# A helical minibinder against a RelE/ParE family toxin

## The target and its site

The target is a RelE/ParE family toxin from a type II toxin-antitoxin system of Pseudomonadota.

Target sequence: MKIVWTDSAKDDLINIRQYLKQSVSLQYAMKVTREVGDEVTSLIQWRSKGTYVNELEELNLSQYRQLLAGQYRIVFERGDGEIFTIHMVCHTSRNLEALLRRRILSS

The binder is an 82-residue minibinder with the starting sequence: MEEEELREFKEEYLELAERFDDMFSDIFRELDDDIITVYNSKFFSLVEIAMNKKKREEYEEAIKEMREDFDEMEEELERKRQ

Here is the predicted structure of the unmutated complex.
């Protein structure tokens, strides 16, 4: 089982960390970073974890699933050979459909 | 934990946290994406040592080990950029 982050997903977490450091504190940014990381790592033990992404499931893209870590949503893809790819990390208040169109559907 | 001891811990903790934060994006992108679980866990361990009033030597050794780790990470990043 292998977990891989896209460059865009890495950028997401880096940007979230920087935003939280500036707007709240470094300690809070570290807390959120830990929560996201722990949730992603839980896939190693709990491979069936995550719910479908409704917008993608309607397009028969059921390989995509999502996890929640506090106020953040993690969108990942279950690939062949037990490779799980992290595609996006975003605040739950963001419009998921618009973000998915830009990140996943516009390729 | 006494007020002065807590103050010293917070200063050392914040110094390490700021140093790690300065390197975070470079390490995550270029070296090792495991940093989000490994080093957050190590920072949690420092807090646990301080809160359980373990010997000051254990706390100081953990700090020293993390500083050595960060020195090695900085050296590796420099090698990749040359």

The site is mostly helical, running from target Lys10 to Thr41, with Trp5 contributed by a strand. Nonpolar side chains such as Leu13, Ile14, Leu26 and Met30 lie among charged ones such as Asp11, Arg17, Lys21 and Asp38. The binder meets this surface with its first and second helices. All structures and binding outcomes described here come from computation, and none has been measured.

## The face of the first helix

As a result of substituting alanine 17 to histidine and aspartate 21 to arginine, much predicted affinity is lost. In the starting design, Ala17 rests on target Met30, while Asp21 forms salt bridges with target Arg17 and Lys21 and touches Leu26. The variant has no reliable pose. Arginine may be repelled by those basic residues and histidine may crowd Met30, but the effects cannot be separated.

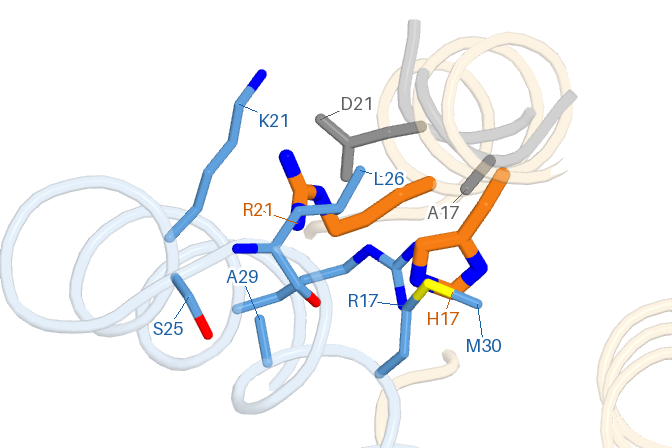
Aspartate 21 to arginine and alanine 17 to histidine, laid onto the earlier pose near target Arg17, Lys21, Leu26 and Met30, with old side chains gray, new ones orange and target residues blue. In every panel, a dashed line is a polar contact in that particular model; the text goes by what most predictions agree on, which may be fewer bonds.

For the phenylalanine 24 to glutamate variant, the interface is predicted to bind far worse. Phe24 lies against target Ile14, Arg17 and Thr33, and with glutamate the complex cannot be modelled with confidence. A carboxylate might pair with Arg17, but apparently cannot replace the ring's broad nonpolar surface.

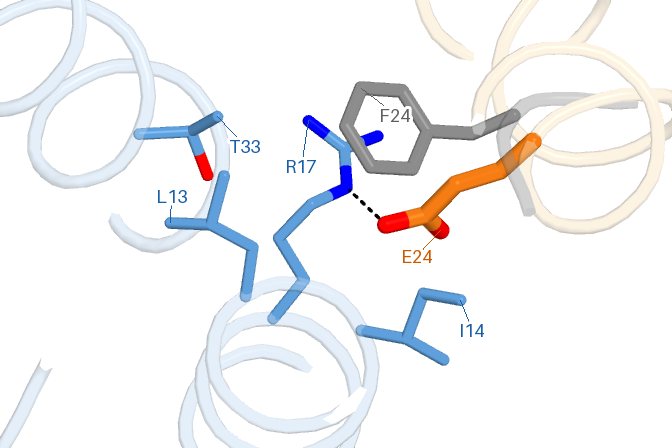
Phenylalanine 24 to glutamate, with target Leu13, Ile14, Arg17 and Thr33.

In terms of predicted binding, phenylalanine 28 to methionine makes the binder far inferior to the best design so far. Phe28 contacts target Trp5, Lys10, Leu13 and Ile14, and its backbone hydrogen-bonds to Lys10. Methionine keeps all of this except the contact with Trp5. Nearby, binder Ile36 leaves Leu13, while Phe24 reaches it and Phe20 settles on target Arg17. Hydrophobicity alone seems insufficient here, perhaps because a flexible chain cannot meet tryptophan as a flat ring does.

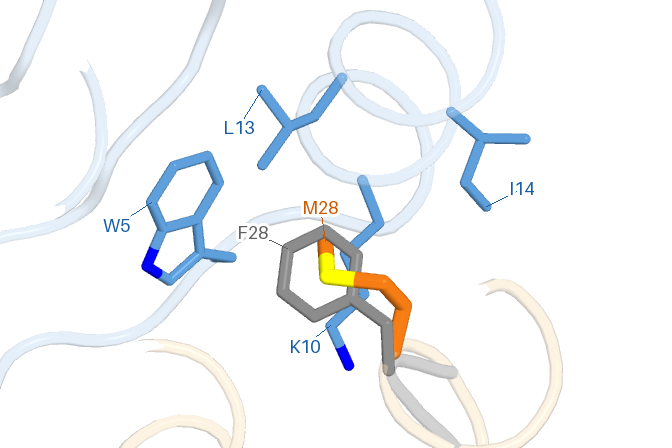
Phenylalanine 28 to methionine, with target Trp5, Lys10, Leu13 and Ile14.

With tyrosine 13 changed to glutamate, computed affinity falls sharply. Tyr13 only grazes target Met30, and glutamate makes no lasting contact. The pose shifts, however: binder Phe9 and Leu46 move onto Met30, while Ala17, Asp33 and Ile36 lose their contacts with target Met30, Trp5 and Leu13, respectively. The tyrosine may help seat the binder despite its light touch.

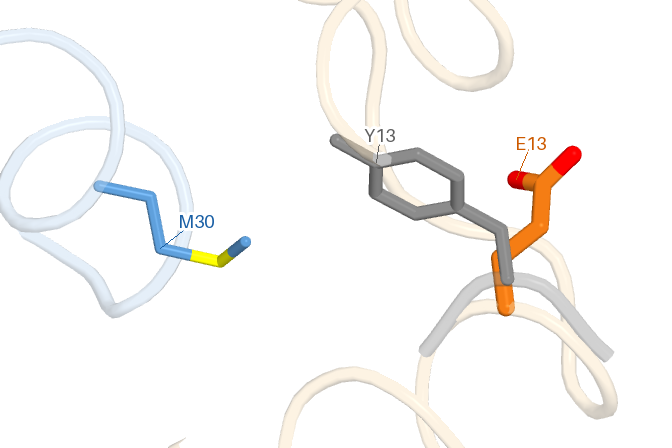
Tyrosine 13 to glutamate, with target Met30.

The aspartate 21 to tyrosine variant is expected to bind worse. Tyrosine gives up the salt bridges to target Arg17 and Lys21, instead hydrogen-bonding with Arg17 and lying across both residues, Leu26, Ala29 and Met30. The binder shifts, so that its Asp22 pairs with Lys21 and its Phe24 leaves target Ile14 and Thr33. The wider contact probably fails to repay the lost charge pairing and the displaced ring.

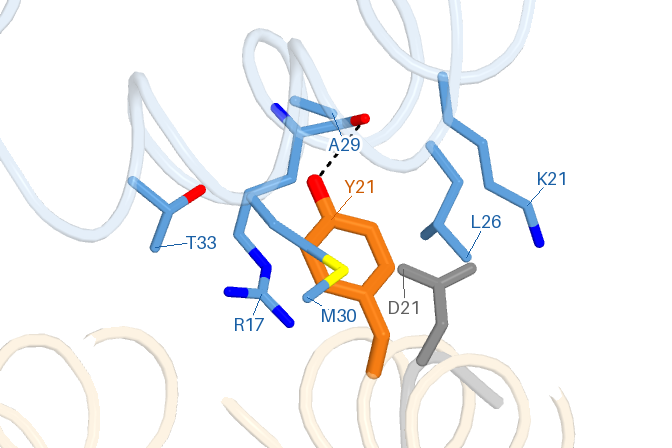
Aspartate 21 to tyrosine, with target Arg17, Lys21, Leu26, Ala29, Met30 and Thr33.

Phenylalanine 20 to glutamine leaves the binder inferior to the best design so far in modelled binding. Phe20 merely brushes target Arg17, whereas glutamine hydrogen-bonds to it, and binder Ile36 loses contact with target Leu13. An exposed hydrogen bond competes with water and may be worth little, while the ring may have supported the binder's own packing.

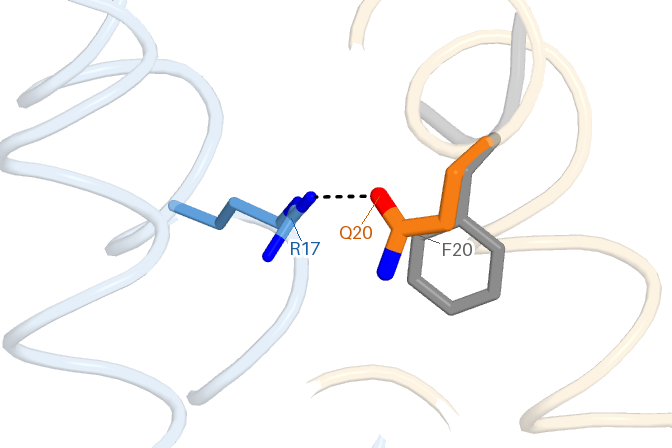
Phenylalanine 20 to glutamine, with target Arg17.

## Aromatic and charged contacts across both helices

As a result of phenylalanine 28 to aspartate together with phenylalanine 44 to tyrosine, predicted affinity drops steeply. Phe28 sits among target Trp5, Leu13 and Ile14, and Phe44, on the second helix, leans on target Arg34. No dependable pose emerges for the variant. Placing a charge in the nonpolar patch is the likelier cause, given the methionine result, although neither substitution is tested alone.

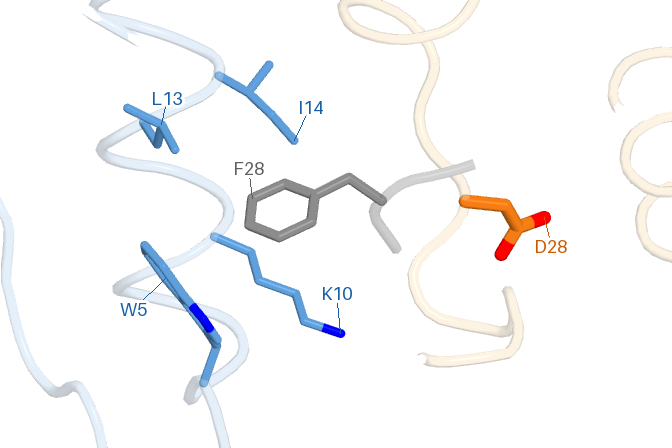
Phenylalanine 28 to aspartate, laid onto the earlier pose, with target Trp5, Lys10, Leu13 and Ile14.

For the phenylalanine 44 to glutamine variant, the modelled interface binds about as well as before. The ring's packing against target Arg34 dwindles to a faint touch, which suggests that this contact contributes little. The substitution is not retained.

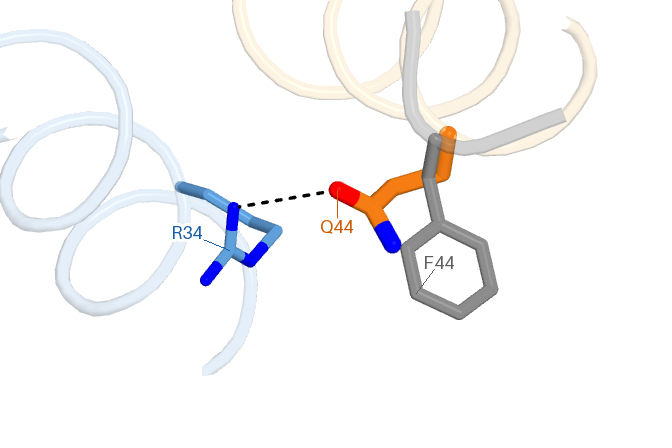
Phenylalanine 44 to glutamine, with target Arg34.

In terms of predicted binding, leucine 14 to phenylalanine with arginine 29 to serine makes the binder far inferior to the best design so far. Leu14 scarcely reaches target Gln27, while Arg29 forms a salt bridge with target Asp11 and lies against Ile14. The variant cannot be placed reliably. Serine is too short and lacks the charge to take over from arginine, but the bulkier residue at 14 may also contribute.

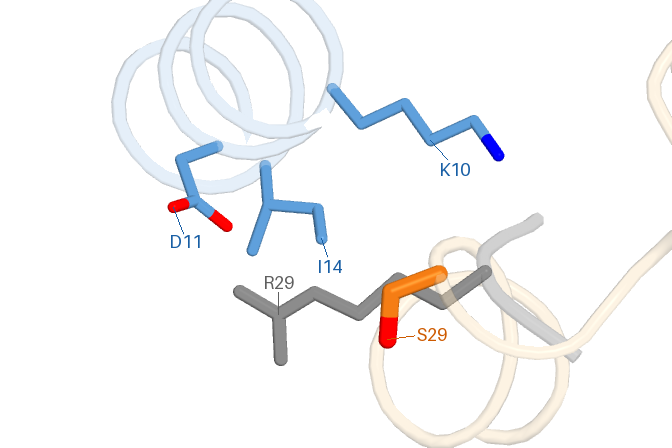
Arginine 29 to serine, with target Lys10, Asp11 and Ile14.

## Around target Ile14

On changing phenylalanine 24 to asparagine, much of the computed affinity is lost. The ring's contacts with target Ile14, Arg17 and Thr33 give way to an uncertain pose. Asparagine is neutral, so the glutamate result probably reflects more than an unwelcome charge.

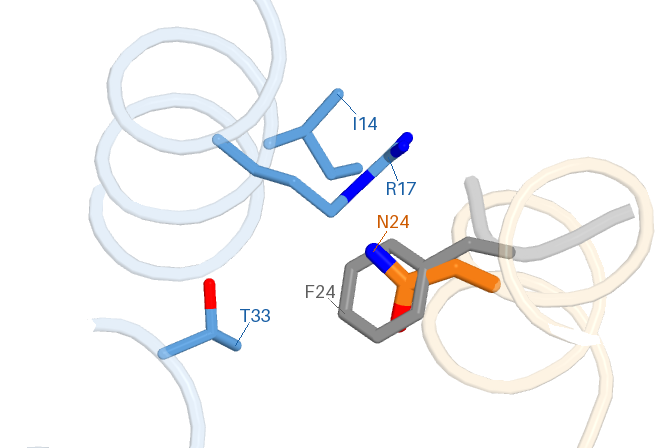
Phenylalanine 24 to asparagine, with target Ile14, Arg17 and Thr33.

The phenylalanine 24 to glutamine variant is predicted to bind far worse. The longer amide also yields no trustworthy pose. Taken together, the polar substitutions suggest that the space between target Ile14, Arg17 and Thr33 needs nonpolar bulk, though they do not show that it must be aromatic.

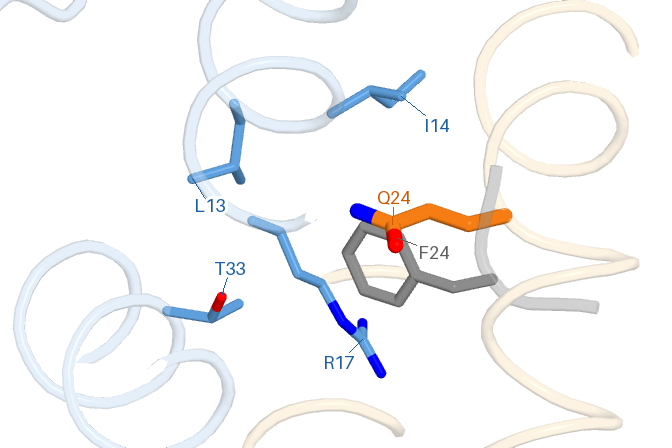
Phenylalanine 24 to glutamine, with target Leu13, Ile14, Arg17 and Thr33.

Arginine 29 to glutamine renders the binder inferior in expected binding to the best design so far, which is still the starting design. Glutamine preserves the contact with target Ile14 but forms no salt bridge with Asp11. With the packing intact, the missing charge pair is the likely cost.

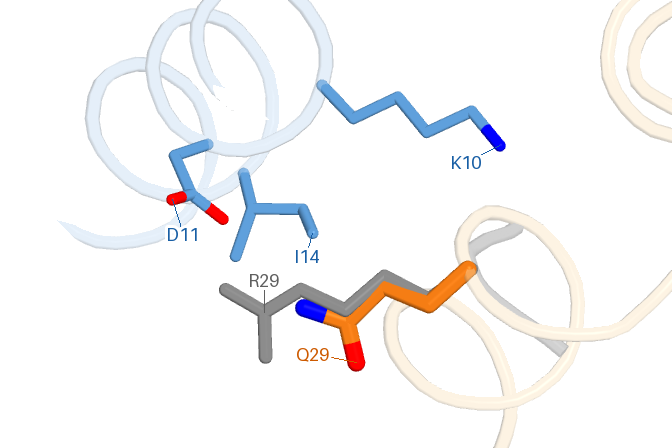
Arginine 29 to glutamine, with target Lys10, Asp11 and Ile14.

## The second helix and the adjoining end of the first

As a result of aspartate 33 to phenylalanine and glutamate 48 to aspartate, predicted affinity is gained. Asp33 touches target Trp5, and phenylalanine keeps that contact while extending to Gly37, where the absence of a side chain leaves room for a ring. Binder Phe28 loses its backbone hydrogen bond to target Lys10, and Ile36 leaves target Leu13. Neither residue at 48 holds a contact with the target, so the new ring is the more plausible cause, but no variant isolates it. Both substitutions are carried forward.

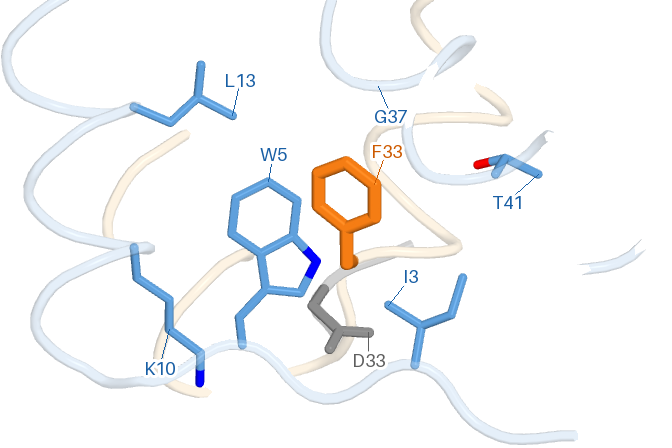
Aspartate 33 to phenylalanine, with target Ile3, Trp5, Lys10, Leu13, Gly37 and Thr41.

For the threonine 37 to lysine variant, the interface is computed to bind better. In the best design so far, Thr37 hardly reaches target Thr41. Lysine lies along target Asp38 and Thr41, forming a salt bridge with the former and a hydrogen bond with the latter. Binder Asn40 trades its contact with target Arg34 for hydrogen bonds to Arg17 and the Met30 backbone, Tyr13 bonds to target Gln27, and Ala17 leaves Met30. Length and positive charge appear to suit this acidic edge of the site, and Lys37 is kept.

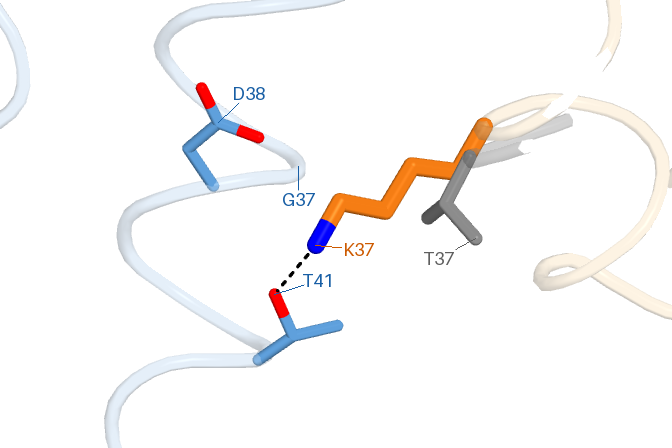
Threonine 37 to lysine, with target Gly37, Asp38 and Thr41.

In terms of modelled binding, arginine 29 to leucine makes the binder far inferior to the best design so far. Leucine nestles against target Lys10 and Ile14 but cannot pair with Asp11. Further away, binder Asn40 loses its hydrogen bonds to target Arg17 and Met30, and Lys37 no longer packs against Asp38. As with glutamine, nonpolar contact seems unable to make up for the salt bridge.

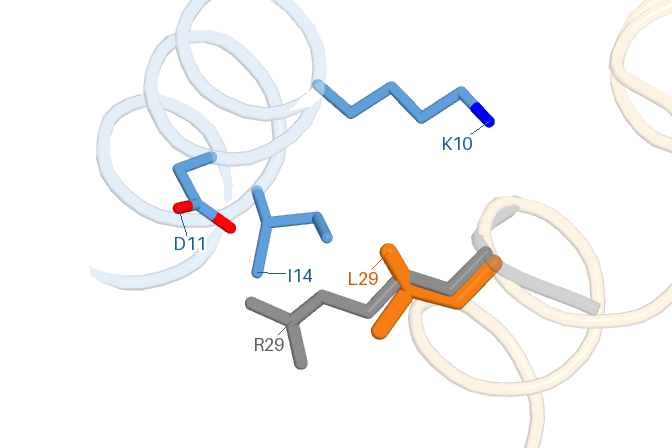
Arginine 29 to leucine, with target Lys10, Asp11 and Ile14.

With valine 47 changed to alanine, predicted affinity rises. Neither side chain is in sustained contact with the target, although binder Ala17 and Glu18 regain contact with target Met30 and Leu26, respectively. Alanine favors helices more than valine does and may let the binder settle differently, but the local contacts do not explain the gain. The substitution is kept.

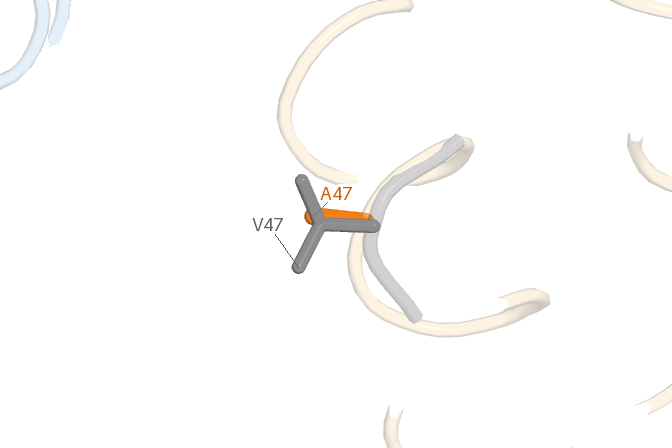
Valine 47 to alanine, with no target residue close enough to be drawn.

## The resulting design and what the target favors

The best design overall carries Phe33, Lys37, Ala47 and Asp48. It is predicted to bind far better than the starting design, and its interface is modelled with confidence.

Final sequence: MEEEELREFKEEYLELAERFDDMFSDIFRELDFDIIKVYNSKFFSLADIAMNKKKREEYEEAIKEMREDFDEMEEELERKRQ

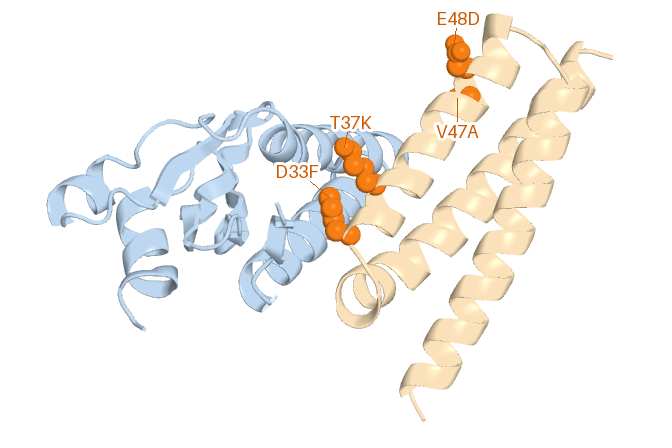
The whole final complex, with the target pale blue, the binder pale orange and side chains that differ from the start as orange spheres.

The predictions favor an interface centered on large nonpolar side chains: binder Phe24 against target Ile14, Arg17 and Thr33, and Phe28 against Trp5, Lys10, Leu13 and Ile14. Phe33 extends this patch over Trp5, Leu13 and Gly37, although its benefit is seen only alongside Asp48.

Around that center, they favor complementary charges: an acid at binder position 21 for target Arg17 and Lys21, arginine at 29 for Asp11, and lysine at 37 for Asp38. Binder Tyr13 and Phe20 are worth preserving despite their slight initial contacts, and alanine is preferred to valine at 47. Position 44 tolerates glutamine, at least in the starting design.

The changes to avoid are polar residues at 24, replacement of the ring at 28 even by methionine, and the exchange of a salt bridge at 21 or 29 for extra packing. On this target, an added contact does not by itself mean stronger predicted binding.